User: The target is the F5/8 type C domain of discoidin-1 subunit A: STQGLVQLLANAQCHLRTSTNYNGVHTQFNSALNYKNNGTNTIDGSEAWCSSIVDTNQYIVAGCEVPRTFMCVALQGRGDADQWVTSYKIRYSLDNVSWFEYRNGAAVTGVTDRNTVVNHFFDTPIRARSIAIHPLTWNGHISLRCEFYTQ

The starting binder is a nanobody, numbered sequentially: DVQLVESGGGLVQAGGSLRLSCAASGFTIRDSLMYWGRQAPGKGREWVSGIEARFDSTAYASSVKGRFTISRDNAKNTLYLQMNNLKPEDTALYYCAKRTLVGGTAYFYWGQGTQVTVSS

In silico complex, binder last:
Amino acid sequence: STQGLVQLLANAQCHLRTSTNYNGVHTQFNSALNYKNNGTNTIDGSEAWCSSIVDTNQYIVAGCEVPRTFMCVALQGRGDADQWVTSYKIRYSLDNVSWFEYRNGAAVTGVTDRNTVVNHFFDTPIRARSIAIHPLTWNGHISLRCEFYTQ
Amino acid sequence: DVQLVESGGGLVQAGGSLRLSCAASGFTIRDSLMYWGRQAPGKGREWVSGIEARFDSTAYASSVKGRFTISRDNAKNTLYLQMNNLKPEDTALYYCAKRTLVGGTAYFYWGQGTQVTVSS
């Protein structure tokens, strides 16, 4: 359970960057968990981050100004289309120079629909300044919403 | 009490530059996700750029990437858009906006806009 844990992205404690964006309205700004456009004629955009290139070289990275202890990653699909990441790996770095692969690069199970949030609690909490989701398999396109939890 | 007041628009020759400003009140830009959008005559509103101001996390529409730069001055509570190498197709009313999430749903507060006209 994520009860008692703190959301790092929702609380603006860490910030996202991406390898590629499909276009200017498919960016990390749309990747908050449960993000929805409200349909009141605002600027259109996807209900997820969506990559422009669809291959295993894509990633979304949470960067923090100070080291954090990461307890859990939450993944969600795209709310307004049948697109989601079905497996991914996690890489992380304390110094933003040396990067390590969680579980030696083994795949973590992702999601299977648009909106169900799947939490993955790390085998051991990860101490890092940066943590990255690297999609490995997907349905439709590389599209996701996400969150990271700390103590 | 949220107010957004844009300035810095005007007439400029193609290839020229302008810097737009958006003075914010009623909230702190530092803690906000801020956007620039534009609306050309007879067109719908188009997203141009965004910044999560606390940490300078930015993104741009493909049509402006490499030419426009979004920035802010947290002490002045002011958002900026530096526009270089302007083209006639950049002619539009430019708006700044604050995005707020309520239960995960996006809502926007918009300013009245500042006109940018690029002559050929």
């Amino acid at each position: 359970s994520t009860q008692g844990l703190v959301q790092l992205l929702a609380n603006a404690q860490c910030h996202l960057r991406t390898s590629t964006n499909y276009n200017g309205v498919h960016t990390q700004f749309n990747s908050a968990l449960n993000y929805k456009n409200n349909g009141t004629n605002t600027i259109d955009g996807s209900e997820a981050w969506c990559s422009s290139i669809v291959d295993t070289n894509q990633y979304i990275v949470a960067g923090c100004e100070v080291p954090r202890t990461f307890m859990c990653v939450a993944l969600q699909g795209r709310g307004d289309a049948d697109q989601w990441v079905t497996s991914y790996k996690i890489r992380y770095s304390l110094d933003n120079v040396s990067w390590f692969e969680y579980r030696n690069g083994a795949a973590v199970t992702g999601v299977t629909d648009r909106n169900t949030v799947v939490n993955h609690f790390f085998d051991t909490p990860i101490r890092a300044r940066s943590i990255a989701i690297h999609p490995l398999t997907w349905n439709g396109h590389i599209s996701l919403r996400c969150e990271f939890y700390t103590q | 009490d949220v107010q957004l007041v844009e300035s810095g628009g005007g007439l400029v020759q193609a290839g020229g530059s302008l810097r737009l400003s958006c003075a914010a009140s009623g909230f702190t830009i530092r803690d906000s996700l801020m956007y620039w959008g534009r609306q050309a005559p007879g067109k719908g509103r188009e997203w141009v750029s965004g910044i999560e101001a606390r940490f300078d996390s930015t993104a741009y529409a493909s049509s402006v990437k490499g030419r426009f730069t979004i920035s802010r001055d947290n002490a002045k509570n002011t958002l900026y858009l530096q526009m270089n190498n302007l083209k006639p197709e950049d002619t539009a009313l430019y708006y700044c906006a604050k995005r707020t999430l309520v239960g995960g749903t996006a809502y926007f507060y918009w300013g009245q806009g500042t006109q940018v006209t690029v002559s050929s």

Model: All structures and outcomes here come from computation, not experiment.

User: The first candidate is G104N. Binder Gly104, in CDR3, shares a backbone hydrogen bond with target Lys36. Does this mutation favour binding or disfavour it?

Model: Neither, the prediction suggests. Asn104 keeps that bond and adds contact with target Asn34, while binder Ala106 loses its bond to target Asn38. The starting design remains the baseline.

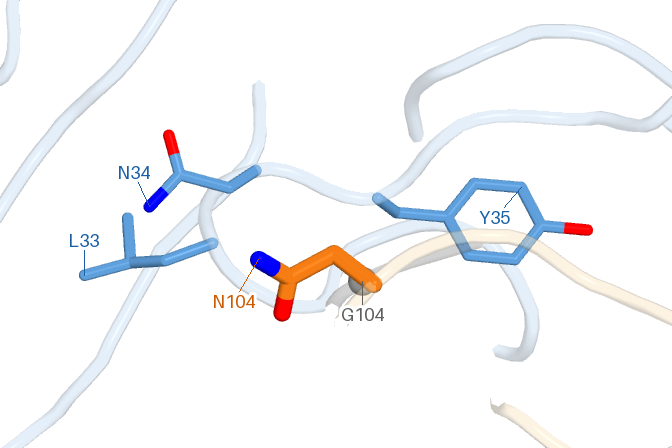
G104N beside target Leu33, Asn34 and Tyr35, with the old residue gray, the new one orange and the target's residues blue. Only one of the repeated predictions is pictured each time, with dashes for its possible hydrogen bonds; the text follows the consensus of the predictions, so the two can differ.

User: If we introduced G104W at that same backbone contact, should we expect the binder to improve?

Model: No, expect a decline. The complex cannot be modelled reliably, so the cause is uncertain, though tryptophan may be too bulky here.

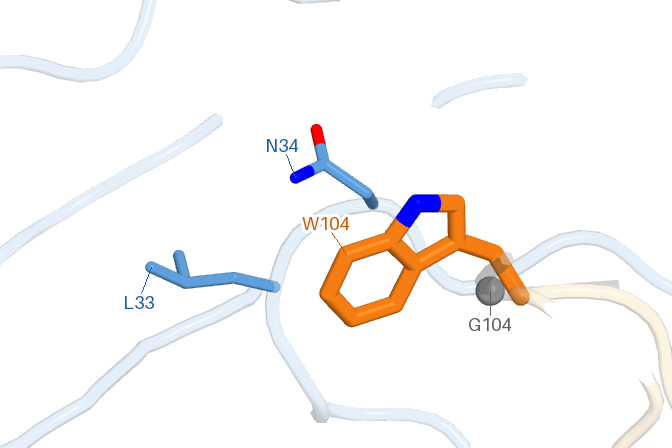
G104W near target Leu33 and Asn34.

User: Next is F55S+A106F. Phe55, in CDR2, touches target Ala12, His15 and Glu65. Ala106 rests against target Tyr35, and its backbone bonds to Lys36 and Asn38. Is this an improvement or a regression?

Model: A large predicted regression, with no dependable binding geometry. Losing the ring at 55, crowding position 106, or both could be responsible.

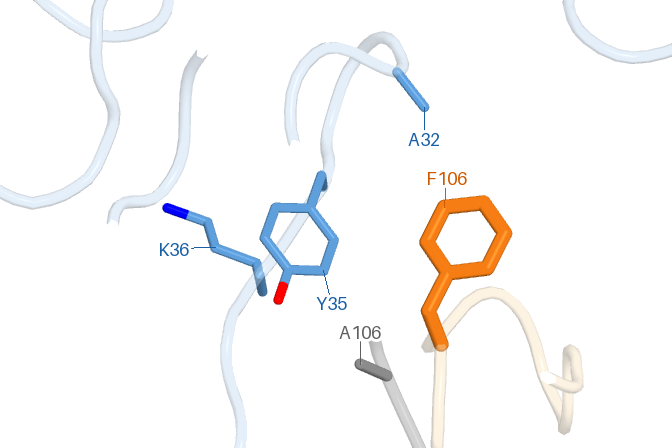
A106F with target Ala32, Tyr35 and Lys36.

User: I51V+F55K replaces that same phenylalanine along with Ile51, which grazes target Phe29. Does it compromise binding?

Model: No, it is predicted to match the baseline, which stays. Val51 still grazes Phe29, and Lys55 touches target His15 and forms a salt bridge with Glu65. That gain may be offset by binder Ser57 losing its hydrogen bonds to target Leu16 and Gln28.

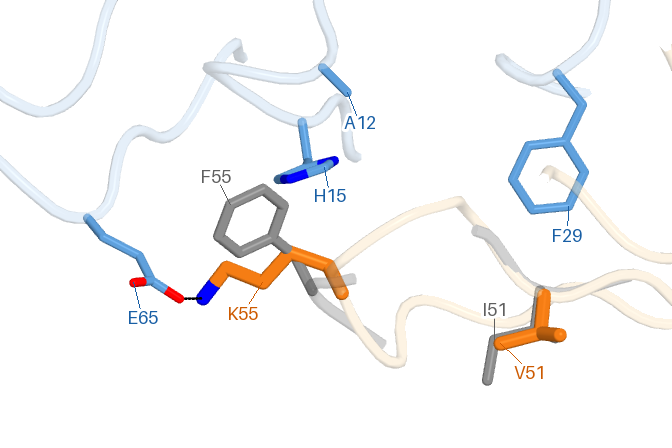
I51V+F55K with target Ala12, His15, Phe29 and Glu65.

User: Arg99, in CDR3, hydrogen-bonds to the backbone of target Phe29 and lies against target Tyr35. Is R99W an upgrade?

Model: No, a large predicted downgrade. No trustworthy structure emerges, but a rigid indole probably cannot reproduce arginine's long polar reach.

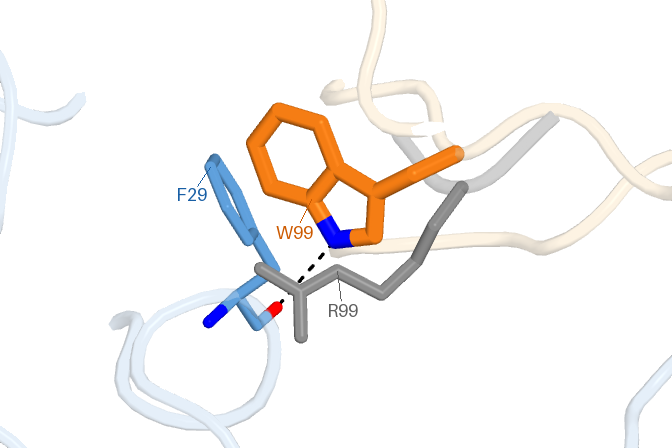
R99W near target Phe29, with the old binder laid onto the new pose.

User: Phe108, also in CDR3, has no consistent target contact. Does F108Y favour binding or disfavour it?

Model: It favours predicted binding and enters the baseline. Tyr108 reaches target Asn41, although binder Ser57 loses its bond to target Leu16. The added hydroxyl plausibly makes the ring a better match for this polar loop.

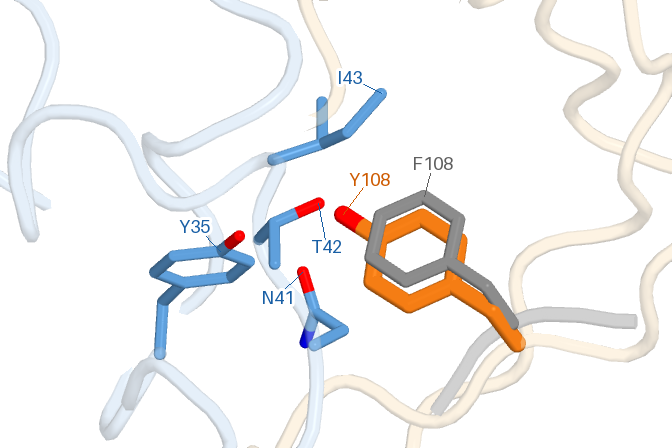
F108Y with target Tyr35, Asn41, Thr42 and Ile43.

User: Binder Glu52 brushes target His15 and Phe29, while Arg99 now bonds to target Asn30 as well as the Phe29 backbone. With E52A+R99Q, should we expect improvement?

Model: No, expect a decline. Ala52 only brushes Phe29, and Gln99 loses both bonds, just reaching target Tyr35. Glutamine may be too short, though the two mutations are not separated here.

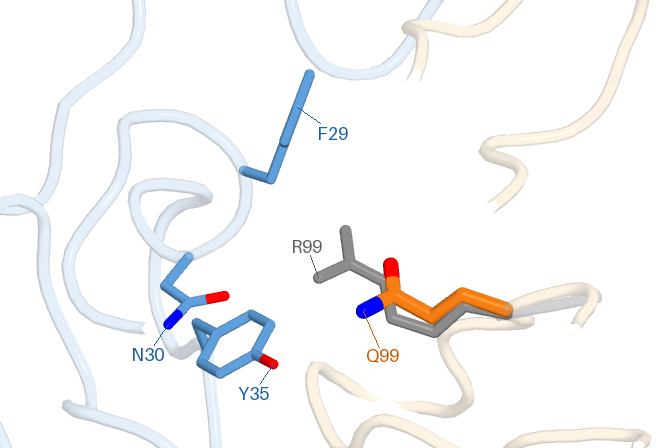
R99Q with target Phe29, Asn30 and Tyr35.

User: Binder Ala106 still meets target Tyr35, Lys36 and Asn38. Is A106W an improvement or a regression over the baseline?

Model: A large regression in predicted binding, and the binder cannot be placed with confidence. Its backbone bonds probably hold position 106 too close to the target to admit a large ring.

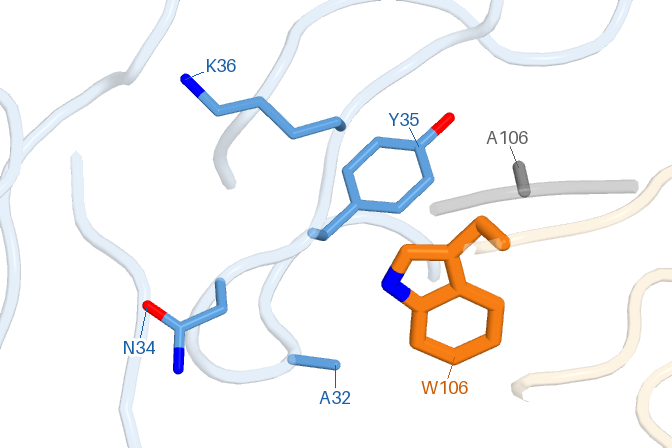
A106W with target Ala32, Asn34, Tyr35 and Lys36.

User: E52A+A53R changes the lightly touching Glu52 and its CDR2 neighbour Ala53, which has no regular partner. Does it compromise binding?

Model: No, it is a predicted improvement, and both mutations carry forward. Arg53 hydrogen-bonds to the backbone of target Ala10 and leans on Ala12, while Ala52 skims Phe29. Binder Arg54 and Phe55 gain contacts with target Ala12 and Gln13, respectively. A broader grip on this loop may explain the result, but neither mutation can take sole credit.

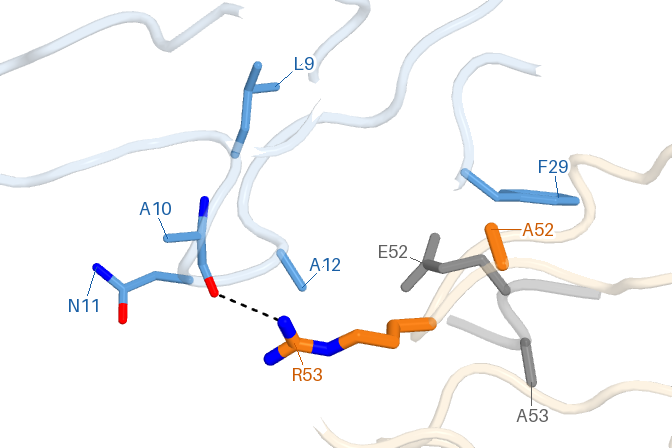
E52A+A53R with target Leu9 through Ala12 and Phe29, the old binder overlaid on the new pose.

User: R53I+F55H replaces that arginine and Phe55, which now touches target Gln13, Cys14, His15 and Glu65. Is it an upgrade?

Model: No, a predicted downgrade. Ile53 keeps the Ala12 contact and bonds to His15 through its backbone, but the Ala10 bond disappears. His55 touches only His15. Either loss could loosen CDR2's hold.

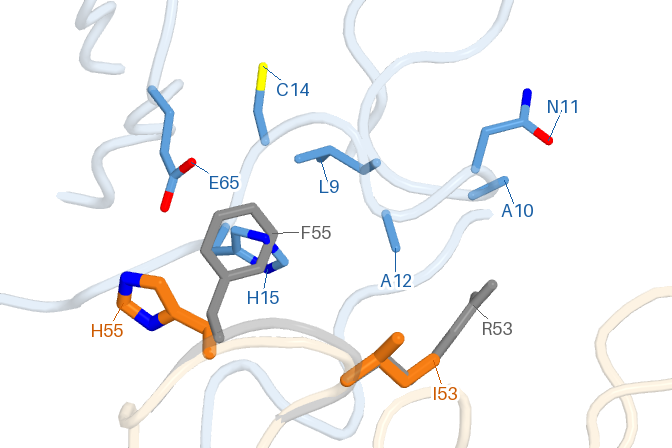
R53I+F55H with target Leu9 through Ala12, Cys14, His15 and Glu65.

User: F55N+A59H changes the same phenylalanine plus Ala59, which sits against target Thr27 and Phe29. Does it favour binding or disfavour it?

Model: It strongly disfavours predicted binding. His59 keeps those contacts and adds a hydrogen bond to target Gln28, while Asn55 retains only His15. Reduced packing at 55 may contribute, but the contacts do not fully explain so large a drop.

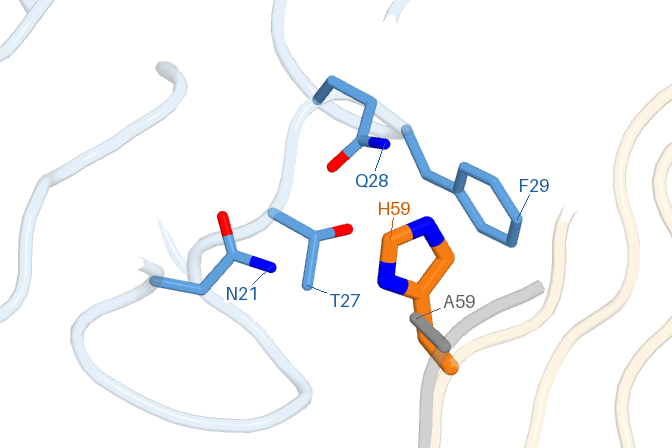
A59H with target Asn21, Thr27, Gln28 and Phe29.

User: Binder Gly103 skims target Asn34, and Gly104 makes its backbone bond with target Lys36. If we introduced G103S+G104E, should we expect improvement?

Model: No, expect no meaningful change, so the baseline stands. Ser103 finds no lasting contact, while Glu104 touches Asn34 and preserves the Lys36 bond. The backbone seems to matter more here than added side-chain contact.

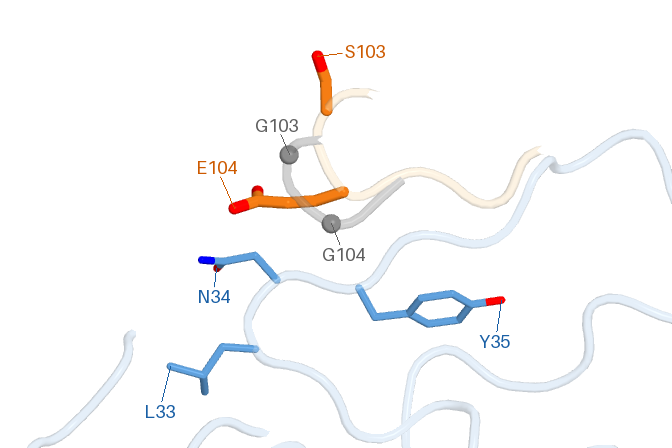
G103S+G104E with target Leu33, Asn34 and Tyr35.

User: Binder Leu33, in CDR1, touches target Phe29, and Ser57 again bonds to the backbone of target Leu16. Is L33V+S57D an improvement or a regression?

Model: A predicted improvement, and the new baseline. Val33 stays against Phe29, now joined by binder Ala52. Asp57 trades the Leu16 bond for a hydrogen bond to target His15 and a salt bridge with Arg17. A negative charge plausibly suits this strand, although Val33 may also contribute.

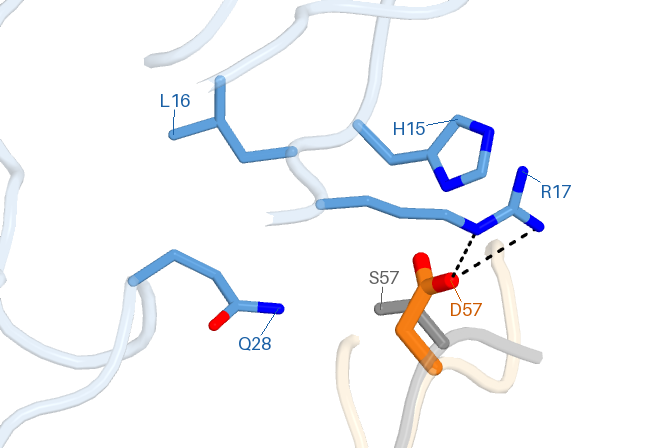
S57D with target His15, Leu16, Arg17 and Gln28.

User: I29V+D57N changes that aspartate and binder Ile29, which has no stable target contact. Does it compromise binding?

Model: Yes, it compromises predicted binding. Val29 remains unengaged. Asn57 touches target His15 and bonds to the Leu16 backbone, but loses the His15 hydrogen bond and Arg17 salt bridge. This suggests the charge matters, though an indirect effect of Val29 is possible.

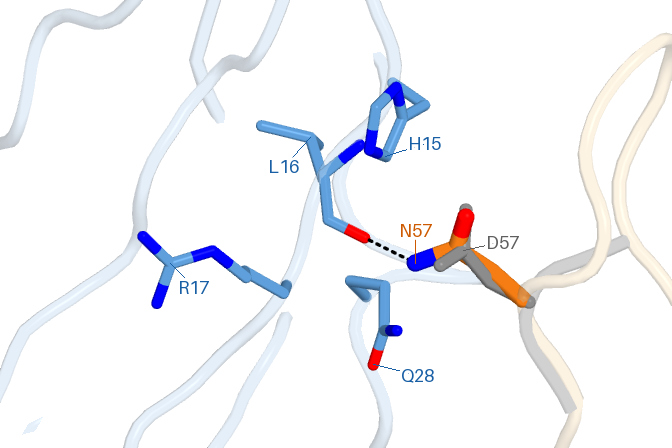
D57N with target His15, Leu16, Arg17 and Gln28.

User: Binder Arg99 and Gly104 bond to the target backbone at Phe29 and Lys36, respectively. Is R99I+G104W an upgrade?

Model: No, a large predicted downgrade, with no reliable arrangement to inspect. Isoleucine's side chain cannot hydrogen-bond, and G104W is already unfavourable alone in the starting design, so both may contribute.

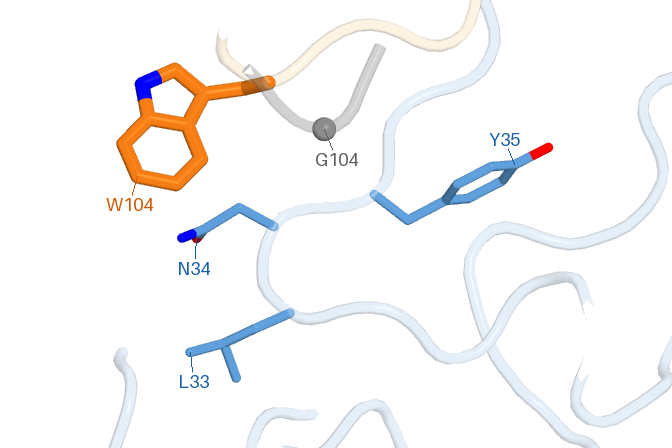
G104W with target Leu33, Asn34 and Tyr35.

User: Binder Ala52 rests on target Phe29, whose backbone accepts the bond from Arg99. Does A52L+R99I favour binding or disfavour it?

Model: It sharply disfavours computed binding, and the binder's placement is uncertain. Leucine might crowd Phe29, while the poor showing of every candidate lacking Arg99 suggests that its loss matters.

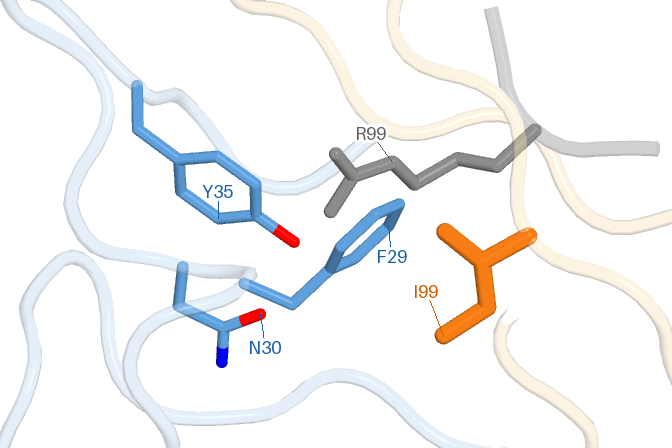
R99I with target Phe29, Asn30 and Tyr35.

User: Which design is best overall?

Model: The one carrying L33V+E52A+A53R+S57D+F108Y, which is predicted to bind far better than the start and has a confidently modelled interface.

Its sequence is: DVQLVESGGGLVQAGGSLRLSCAASGFTIRDSVMYWGRQAPGKGREWVSGIARRFDDTAYASSVKGRFTISRDNAKNTLYLQMNNLKPEDTALYYCAKRTLVGGTAYYYWGQGTQVTVSS

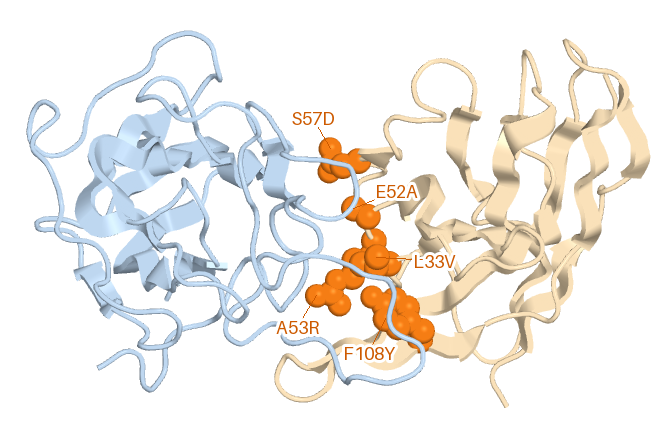
The whole final complex, with the target pale blue, the binder pale orange and the mutated side chains as orange spheres.

User: What does this target want from a binder?

Model: In CDR2, the predictions favour arginine at 53 reaching the backbone of target Ala10, and aspartate at 57 facing target His15 and Arg17. Each arrives with a smaller residue against target Phe29, Ala52 and Val33 respectively, so individual contributions remain uncertain. Position 55 seems to need enough reach to span target His15 and Glu65, as phenylalanine and lysine do.

In CDR3, they favour Arg99 bonding to the backbone of target Phe29, a small Ala106 against target Tyr35, and Tyr108 beside target Asn41 and Thr42. The binder backbone at 104 and 106 pairs with target Lys36, and position 104 accepts glycine, asparagine or glutamate. Framework Trp47 and Trp110 cover target Ile43, though neither is varied.

The predictions argue against replacing Arg99, putting tryptophan at 104, or placing large rings at 106. More tentatively, since the evidence comes from paired mutations, they also discourage short polar residues at 55 and removing the charge at 57.